A tyrosine, with its broad ring and hydrogen-bonding hydroxyl, marks a site on a eukaryotic acireductone dioxygenase where loops and a strand bring leucines and charged residues together. The binder is a helical miniprotein of 93 residues. All structures and binding effects here are computed, and none has been checked by experiment.

Target sequence: MVEAWYMDESGEDQRAPHRQEPHRPVSLEQLRRLGVFYWKLDADNYETDPDLARIRKEKNYSWMDIIMIHKDKMPDYQDKIKIFYEEHLHLDDEIRYILEGSGYFDVRDKDDKWIRIFTEKGDMITIPAGIYHRFTLDENVCIWLYLLHS

Starting binder: SEDEEEIEEVLDEVIKEGIRRMREALAQGKKLTREINKEIALDLILEVLERYKDSEFMQELFLKKLYEMERIRRAFGQSKKTRKELIEEARKM

Backbone model:
């Protein structure tokens, strides 16, 4: 279940929720206006899921890969975690589908404010070309990501 | 107006060239961080201001239209420099 909110400005660990006080939730409609789209899919059956196949065909998402981000199982984990959290953009749309675990995708809004998006198993999110974003694990140990590109 | 149409064409050129420079940076193994994109944008802005060094009106019209374009602000980052500061910097080029 995707939840999103404006981040606080604390210097806390990047994996903390960083909710403002008072809390400023961001709706799926607000995310849609930024070009961020969301699907809830059956991650346990992703290989044969007709809904995923339909989305890939409709959006022309032809490339895919699966990665696991895990402290003990990912080569160069510490360097990669830093790279994932560097604010950047892509020239193509970026699609991420959570097969296992959870994490945060942060995106800039129109006023250059950070919105933190919590994603977990079964959540699929599109980050449009041209917006700044970054990724971090939450307080969980690992995540399995299905990477899609057009 | 004729001047506005010219500036719209220049803005289109800036976007295309900015994308080209971003692709060049990616080919060199760089990541398109906010700082790299701000550098590309600043260089392009200063080049346009130098092109119009003899017309403060065209420089101001360009900067006005540039700052109204949300897509450029998102992609290249937002300069903290004022329009006056950018024009002065371009004159030193």
């Amino acid at each position: 279940m995707v939840e999103a909110w404006y981040m606080d400005e604390s210097g806390e660990d990047q994996r903390a929720p960083h909710r403002q006080e008072p809390h400023r939730p961001v709706s799926l409609e607000q995310l849609r206006r930024l070009g961020v789209f969301y699907w809830k899919l059956d991650a346990d059956n992703y290989e044969t899921d007709p809904d995923l196949a339909r989305i890939r065909k409709e959006k022309n998402y032809s490339w895919m890969d699966i990665i696991m981000i895990h402290k003990d199982k990912m080569p160069d984990y510490q360097d990669k975690i830093k790279i994932f959290y560097e604010e950047h953009l892509h020239l193509d749309d970026e699609i991420r589908y959570i097969l296992e675990g959870s994490g945060y995708f942060d995106v800039r809004d129109k006023d250059d404010k950070w919105i933190r998006i919590f994603t977990e198993k079964g959540d699929m999110i599109t980050i449009p070309a041209g917006i700044y974003h970054r990724f971090t694990l939450d307080e969980n140990v690992c995540i399995w990501l299905y990477l899609l590109h057009s | 107006s004729e001047d506005e149409e010219e500036i719209e064409e220049v803005l289109d050129e800036v976007i295309k060239e900015g994308i080209r420079r971003m692709r060049e940076a990616l080919a060199q193994g760089k990541k398109l961080t906010r700082e790299i994109n701000k550098e590309i944008a600043l260089d392009l802005i200063l080049e346009v201001l130098e092109r119009y060094k003899d017309s403060e009106f065209m420089q101001e019209l360009f900067l006005k239209k540039l700052y109204e374009m949300e897509r450029i602000r998102r992609a290249f980052g937002q300069s903290k420099k004022t329009r006056k500061e950018l024009i002065e910097e371009a004159r030193k080029m």

The tyrosine is the target's Y132. Near it lie the acidic E87 and D112, the basic R108, and the nonpolar L89 and L91. Each mutant is built on and compared with the reference, the best design so far, which is initially the starting binder. Substitutions always refer to the binder.

For L26M+R34S+A75R, the predicted effect is strongly negative. In the reference, L26 in helix 1 grazes the target's L91, and A75 in helix 4 hydrogen-bonds to Y132 through its backbone. R34, in helix 2, rests against the target's E87 and Y132 and forms salt bridges with E87 and D112. Serine cannot replace those bridges, but the mutant has no reliable docked structure, and the three substitutions cannot be judged separately.

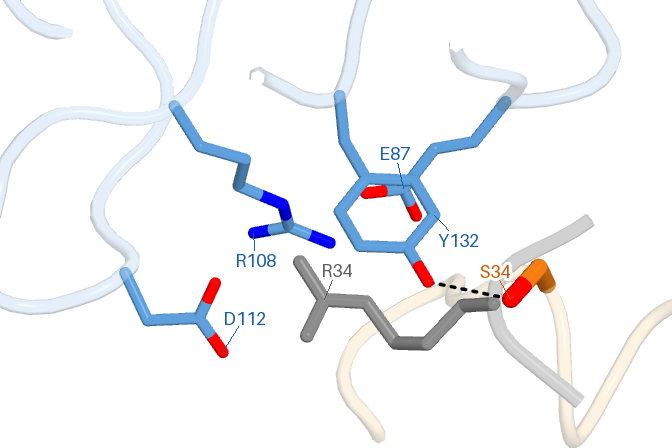
R34S beside the target's E87, R108, D112 and Y132, with the old side chain gray, the new one orange and target residues blue. In every panel, a dashed line is a polar contact in that particular model; only those that persist from model to model count as bonds in the text.

R34A alone also has a large negative predicted effect, and the binder cannot be placed with confidence. Alanine removes both the positive charge and the long stem that lies against E87 and Y132. These contacts evidently outweigh any repulsion from the target's nearby R108.

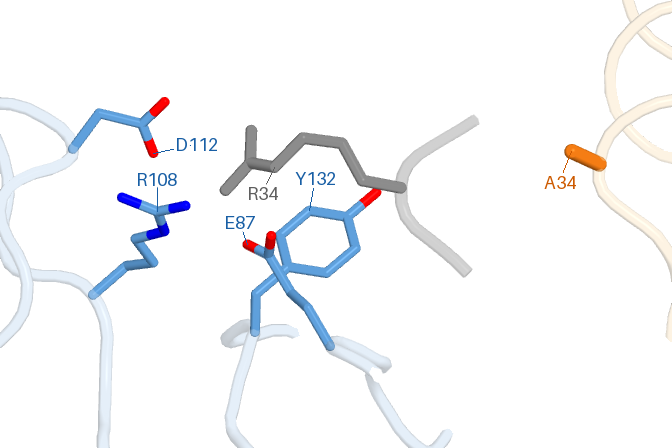
R34A laid onto the reference pose, with the target's E87, R108, D112 and Y132.

With K31Y+N37L, the predicted effect is negative. K31, in the loop before helix 2, touches the target's I83 and H88 and hydrogen-bonds to the I83 backbone, while N37 in helix 2 hydrogen-bonds to Y132. A rigid ring replaces the flexible lysine, and leucine has no polar side-chain group. The pose becomes uncertain, and either change could be responsible.

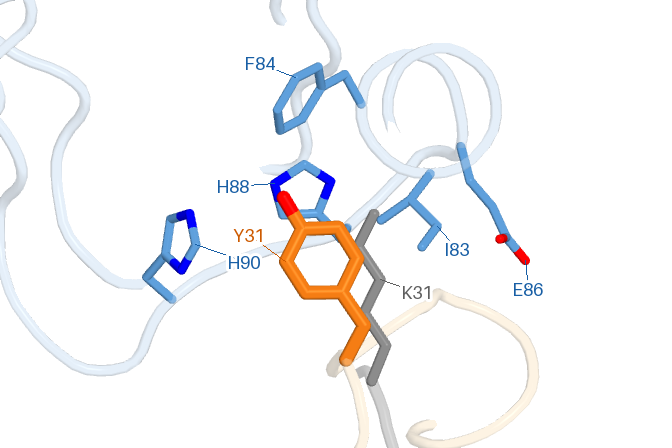
K31Y near the target's I83, E86 and H88.

L32Y+E70Q gives a strongly negative predicted effect. The loop residue L32 makes a backbone-to-backbone hydrogen bond with the target's L89 and nestles against L89 and L91, whereas E70 in helix 4 only brushes the target's K110. Tyrosine may be too bulky for that niche, though no trustworthy pose shows this and E70Q may contribute.

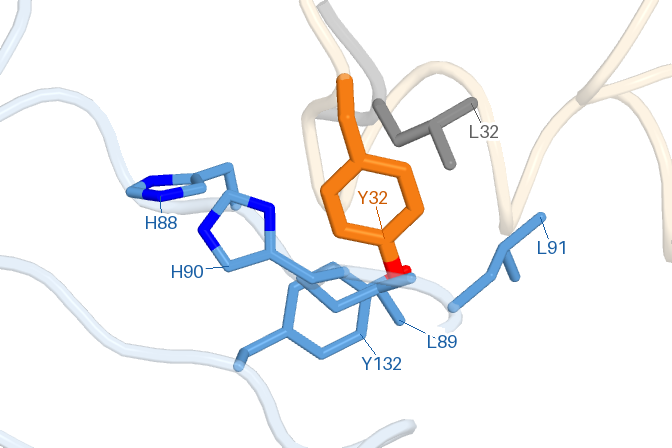
L32Y laid onto the reference pose, near the target's H88, L89 and L91.

The mutant T33S+R34I+A75D has a sharply negative predicted effect, and its docking is unresolved. T33, in the loop, had only glancing contact with the target's E87, H88 and Y132. Isoleucine offers bulk at 34 but no salt bridges, and aspartate at 75 adds negative charge near an already acidic patch. Losing R34 could be enough, as R34A suggests.

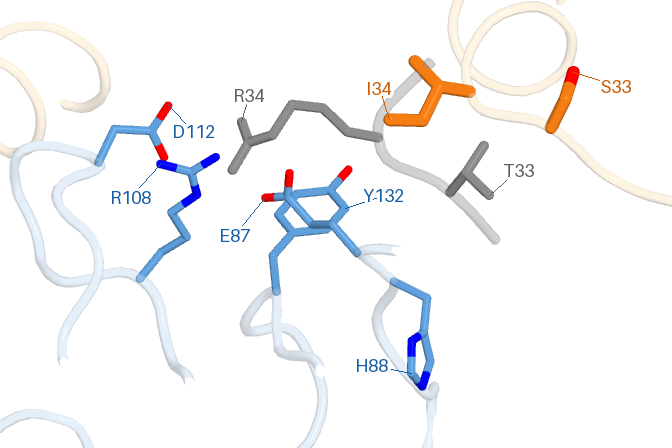
R34I and T33S laid onto the reference pose, with the target's E87, H88, D112 and Y132.

For I19V+L32A+E70A, the predicted effect is again large and negative, with no dependable pose. All three side chains shrink. I19 in helix 1 barely reached the target's L91, and E70 was similarly peripheral, so lost packing of L32 against L89 and L91 is the likeliest cause, although it is not isolated.

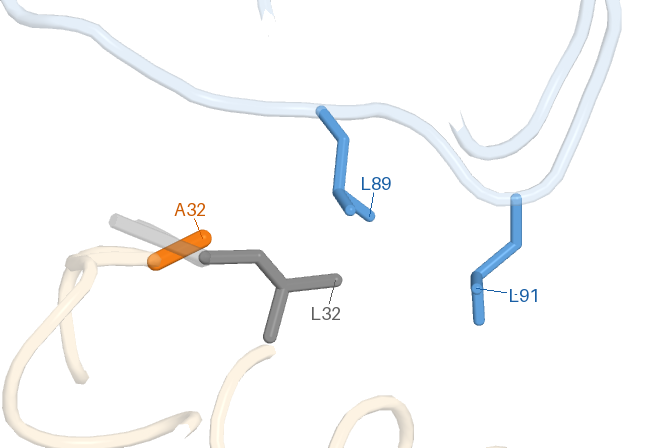
L32A laid onto the reference pose, beside the target's L89 and L91.

L26R+K31R+R34A has a strongly negative predicted effect. It puts a charge near the target's nonpolar L91, keeps the charge at 31 and removes the salt bridges at 34. No convincing complex emerges. Because R34A is so costly alone, we learn only that the added arginines do not compensate.

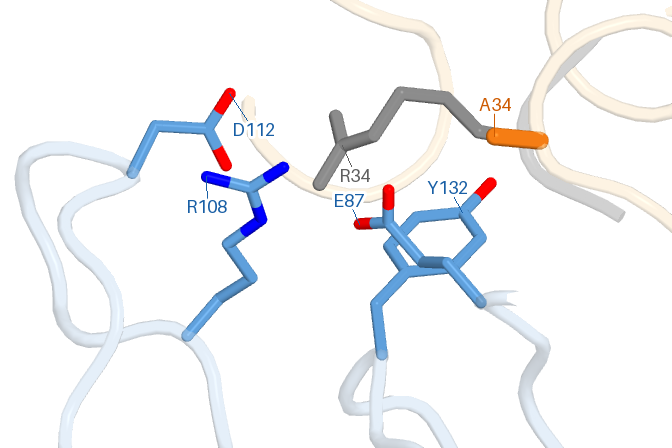
R34A laid onto the reference pose, facing the target's E87, R108, D112 and Y132.

The single substitution K31E produces a large negative predicted effect, leaving the binder's placement in doubt. Glutamate cannot donate lysine's hydrogen bond to the I83 backbone, and it brings negative charge toward the target's E86 and E87. Repulsion is a plausible explanation.

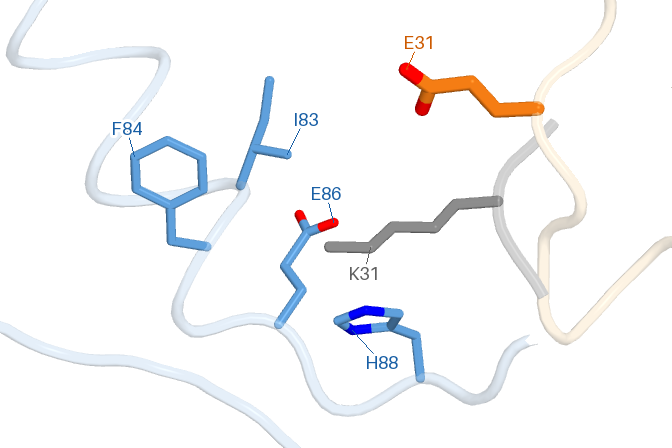
K31E laid onto the reference pose, near the target's I83, E86 and H88.

For A75L, the predicted effect is positive, and this mutant becomes the reference. The backbone hydrogen bond from position 75 to the target's Y132 disappears, and leucine touches the tyrosine only lightly. These contacts do not explain the gain, though the larger side chain may change how helix 4 settles.

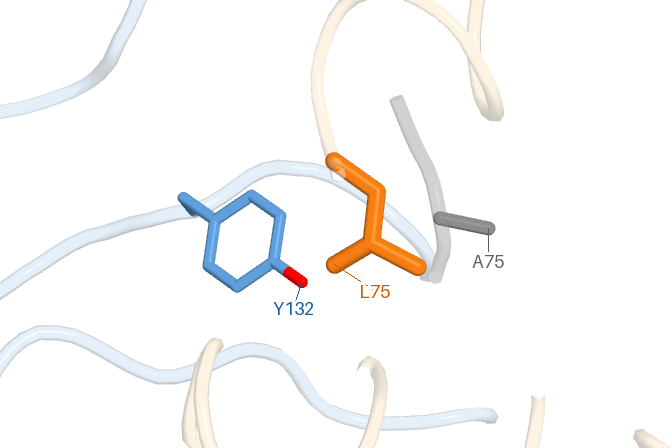
A75L beside the target's Y132, with the old binder laid onto the new pose.

K31L+R74K has a positive predicted effect, so both substitutions join A75L in the reference. L31 gives up the hydrogen bond to the target's I83 and lies against E86 and H88. In helix 4, R74 had touched the target's K110 and bonded to its backbone, whereas K74 bonds to the D109 backbone and contacts D112. Neither substitution can claim the gain alone, but position 31 clearly need not be positively charged.

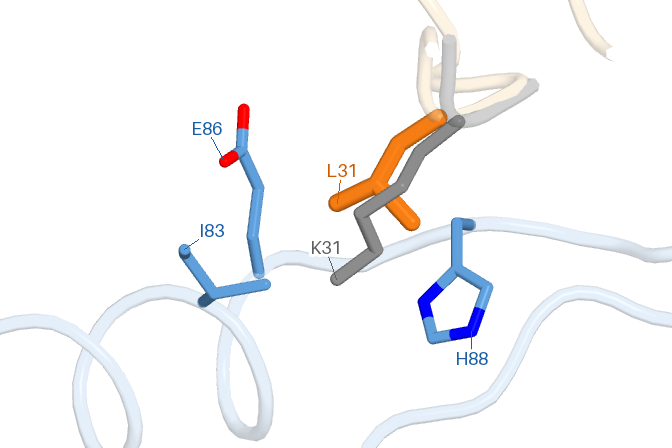
K31L with the target's I83, E86 and H88.

With L32M, the predicted effect is strongly negative. Methionine keeps the backbone hydrogen bond and the packing with the target's L89, but loses L91. Being hydrophobic is apparently not enough here, and leucine's branched tip probably lets it meet both target leucines at once.

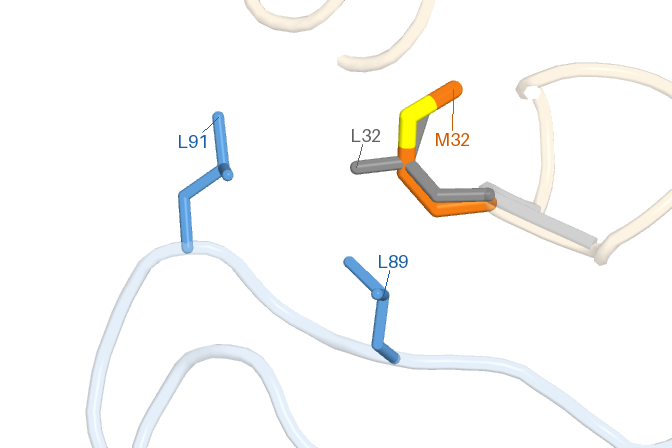
L32M beside the target's L89 and L91.

L75R carries a large negative predicted effect. Where leucine grazed the target's Y132, arginine finds no lasting partner, and the binder's K74 loses its bond to the D109 backbone. A long, charged side chain may sit poorly here, with the target's R108 in the vicinity.

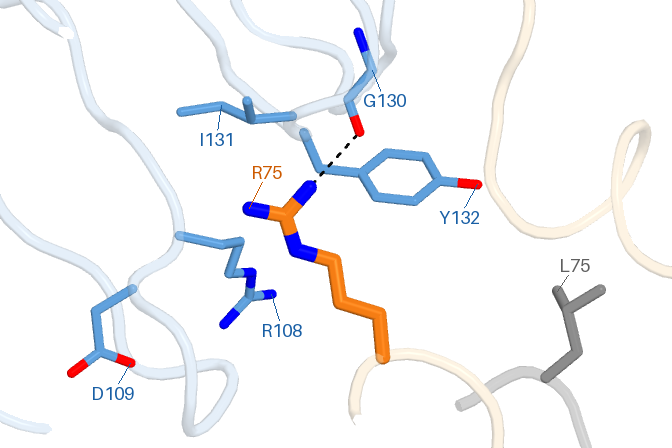
L75R near the target's R108, D109 and Y132, with the old binder laid onto the new pose.

For R23F+N37W, the predicted effect is heavily negative. R23 in helix 1 had leaned on the target's L91, and N37 had hydrogen-bonded to Y132. Two large rings could crowd these surfaces, but without a credible pose that remains a guess, as does the share of each.

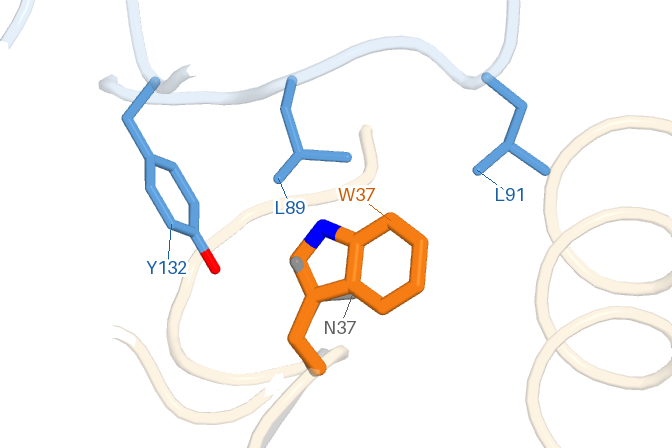
N37W near the target's L89, L91 and Y132.

E70L has a negative predicted effect. The glutamate's faint contact with the target's K110 goes, leucine makes no consistent replacement, and K74 again loses its bond to D109. The acid may have supplied a weak attraction to K110 or helped position helix 4.

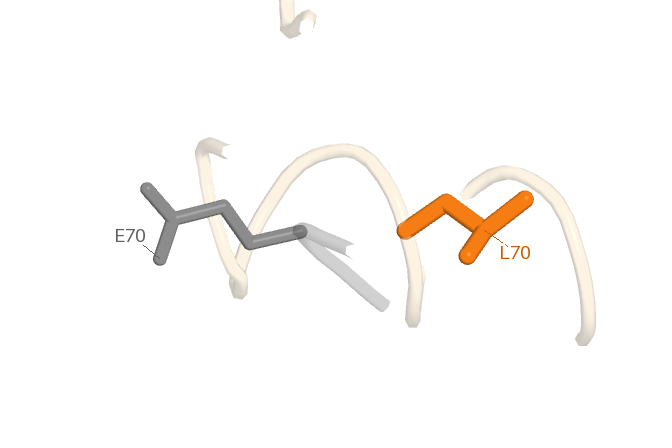
E70L, with the old binder laid onto the new pose and no target residue close enough to draw.

The predicted effect of N37M+E47M+Q78F is positive, making this the new reference. M37 trades a hydrogen bond to the target's Y132 for packing against both L89 and Y132, which suits its flexible, nonpolar chain. F78, in a loop, skims Y132 where glutamine had no regular contact, while position 47 in helix 2 has no stable target contact before or after. Elsewhere in the binder, the F76 backbone gains a hydrogen bond to Y132 and S79 gains one to D112. K74 loses its bond to D109, so that bond appears dispensable. The gain belongs to the three substitutions together.

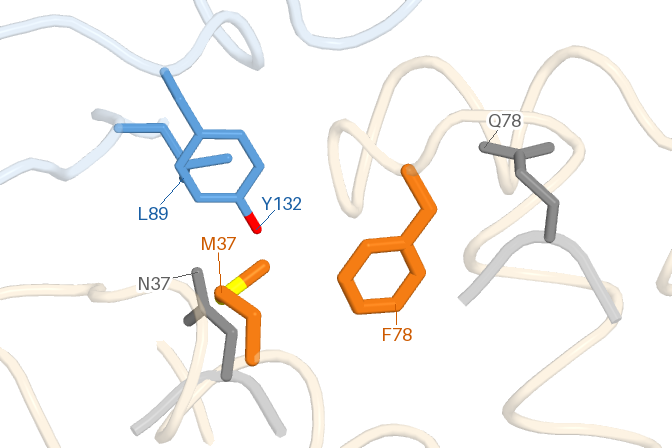
N37M and Q78F with the target's L89 and Y132.

L31M+T33P+R34K has a strongly negative predicted effect. M31 keeps contact with the target's H88 but shifts from E86 to I83, and P33 only brushes E86, E87 and H88, where threonine had come to rest on E86. K34 still meets E87 and Y132, retains the E87 salt bridge and adds a backbone bond to E87, but loses D112 while staying near R108. Lysine's small charged tip may be unable to span both acids, although proline's rigidity or the methionine could also matter.

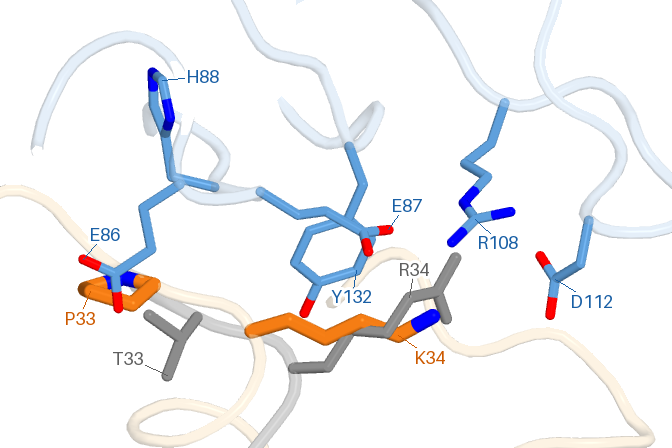
R34K and T33P among the target's E86, E87, H88, D112 and Y132.

The best design overall is therefore K31L+N37M+E47M+R74K+A75L+Q78F, which has a confidently modeled interface and a large positive predicted effect relative to the start.

Final binder: SEDEEEIEEVLDEVIKEGIRRMREALAQGKLLTREIMKEIALDLILMVLERYKDSEFMQELFLKKLYEMERIRKLFGFSKKTRKELIEEARKM

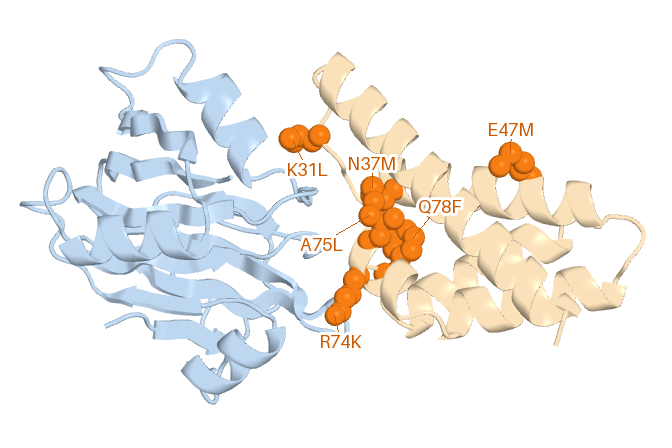
The final complex, with the target pale blue, the binder pale orange and side chains that differ from the start as orange spheres.

The predictions favor a binder anchored by arginine at 34, bridging the target's E87 and D112 beside Y132, and leucine at 32, covering L89 and L91 while its backbone bonds to L89. The binder's M22 and L26 complete the nonpolar cover of L91. Leucine at 31 against E86 and H88, T33 against E86, and methionine at 37 against L89 and Y132 fit well, though the evidence for each comes from combined changes. Around helix 4, the models prefer leucine at 75 and glutamate at 70, with the F76 backbone and S79 supplying hydrogen bonds to Y132 and D112. They argue against replacing R34 or L32, even with similar residues, and against an acid at 31 or arginine at 75.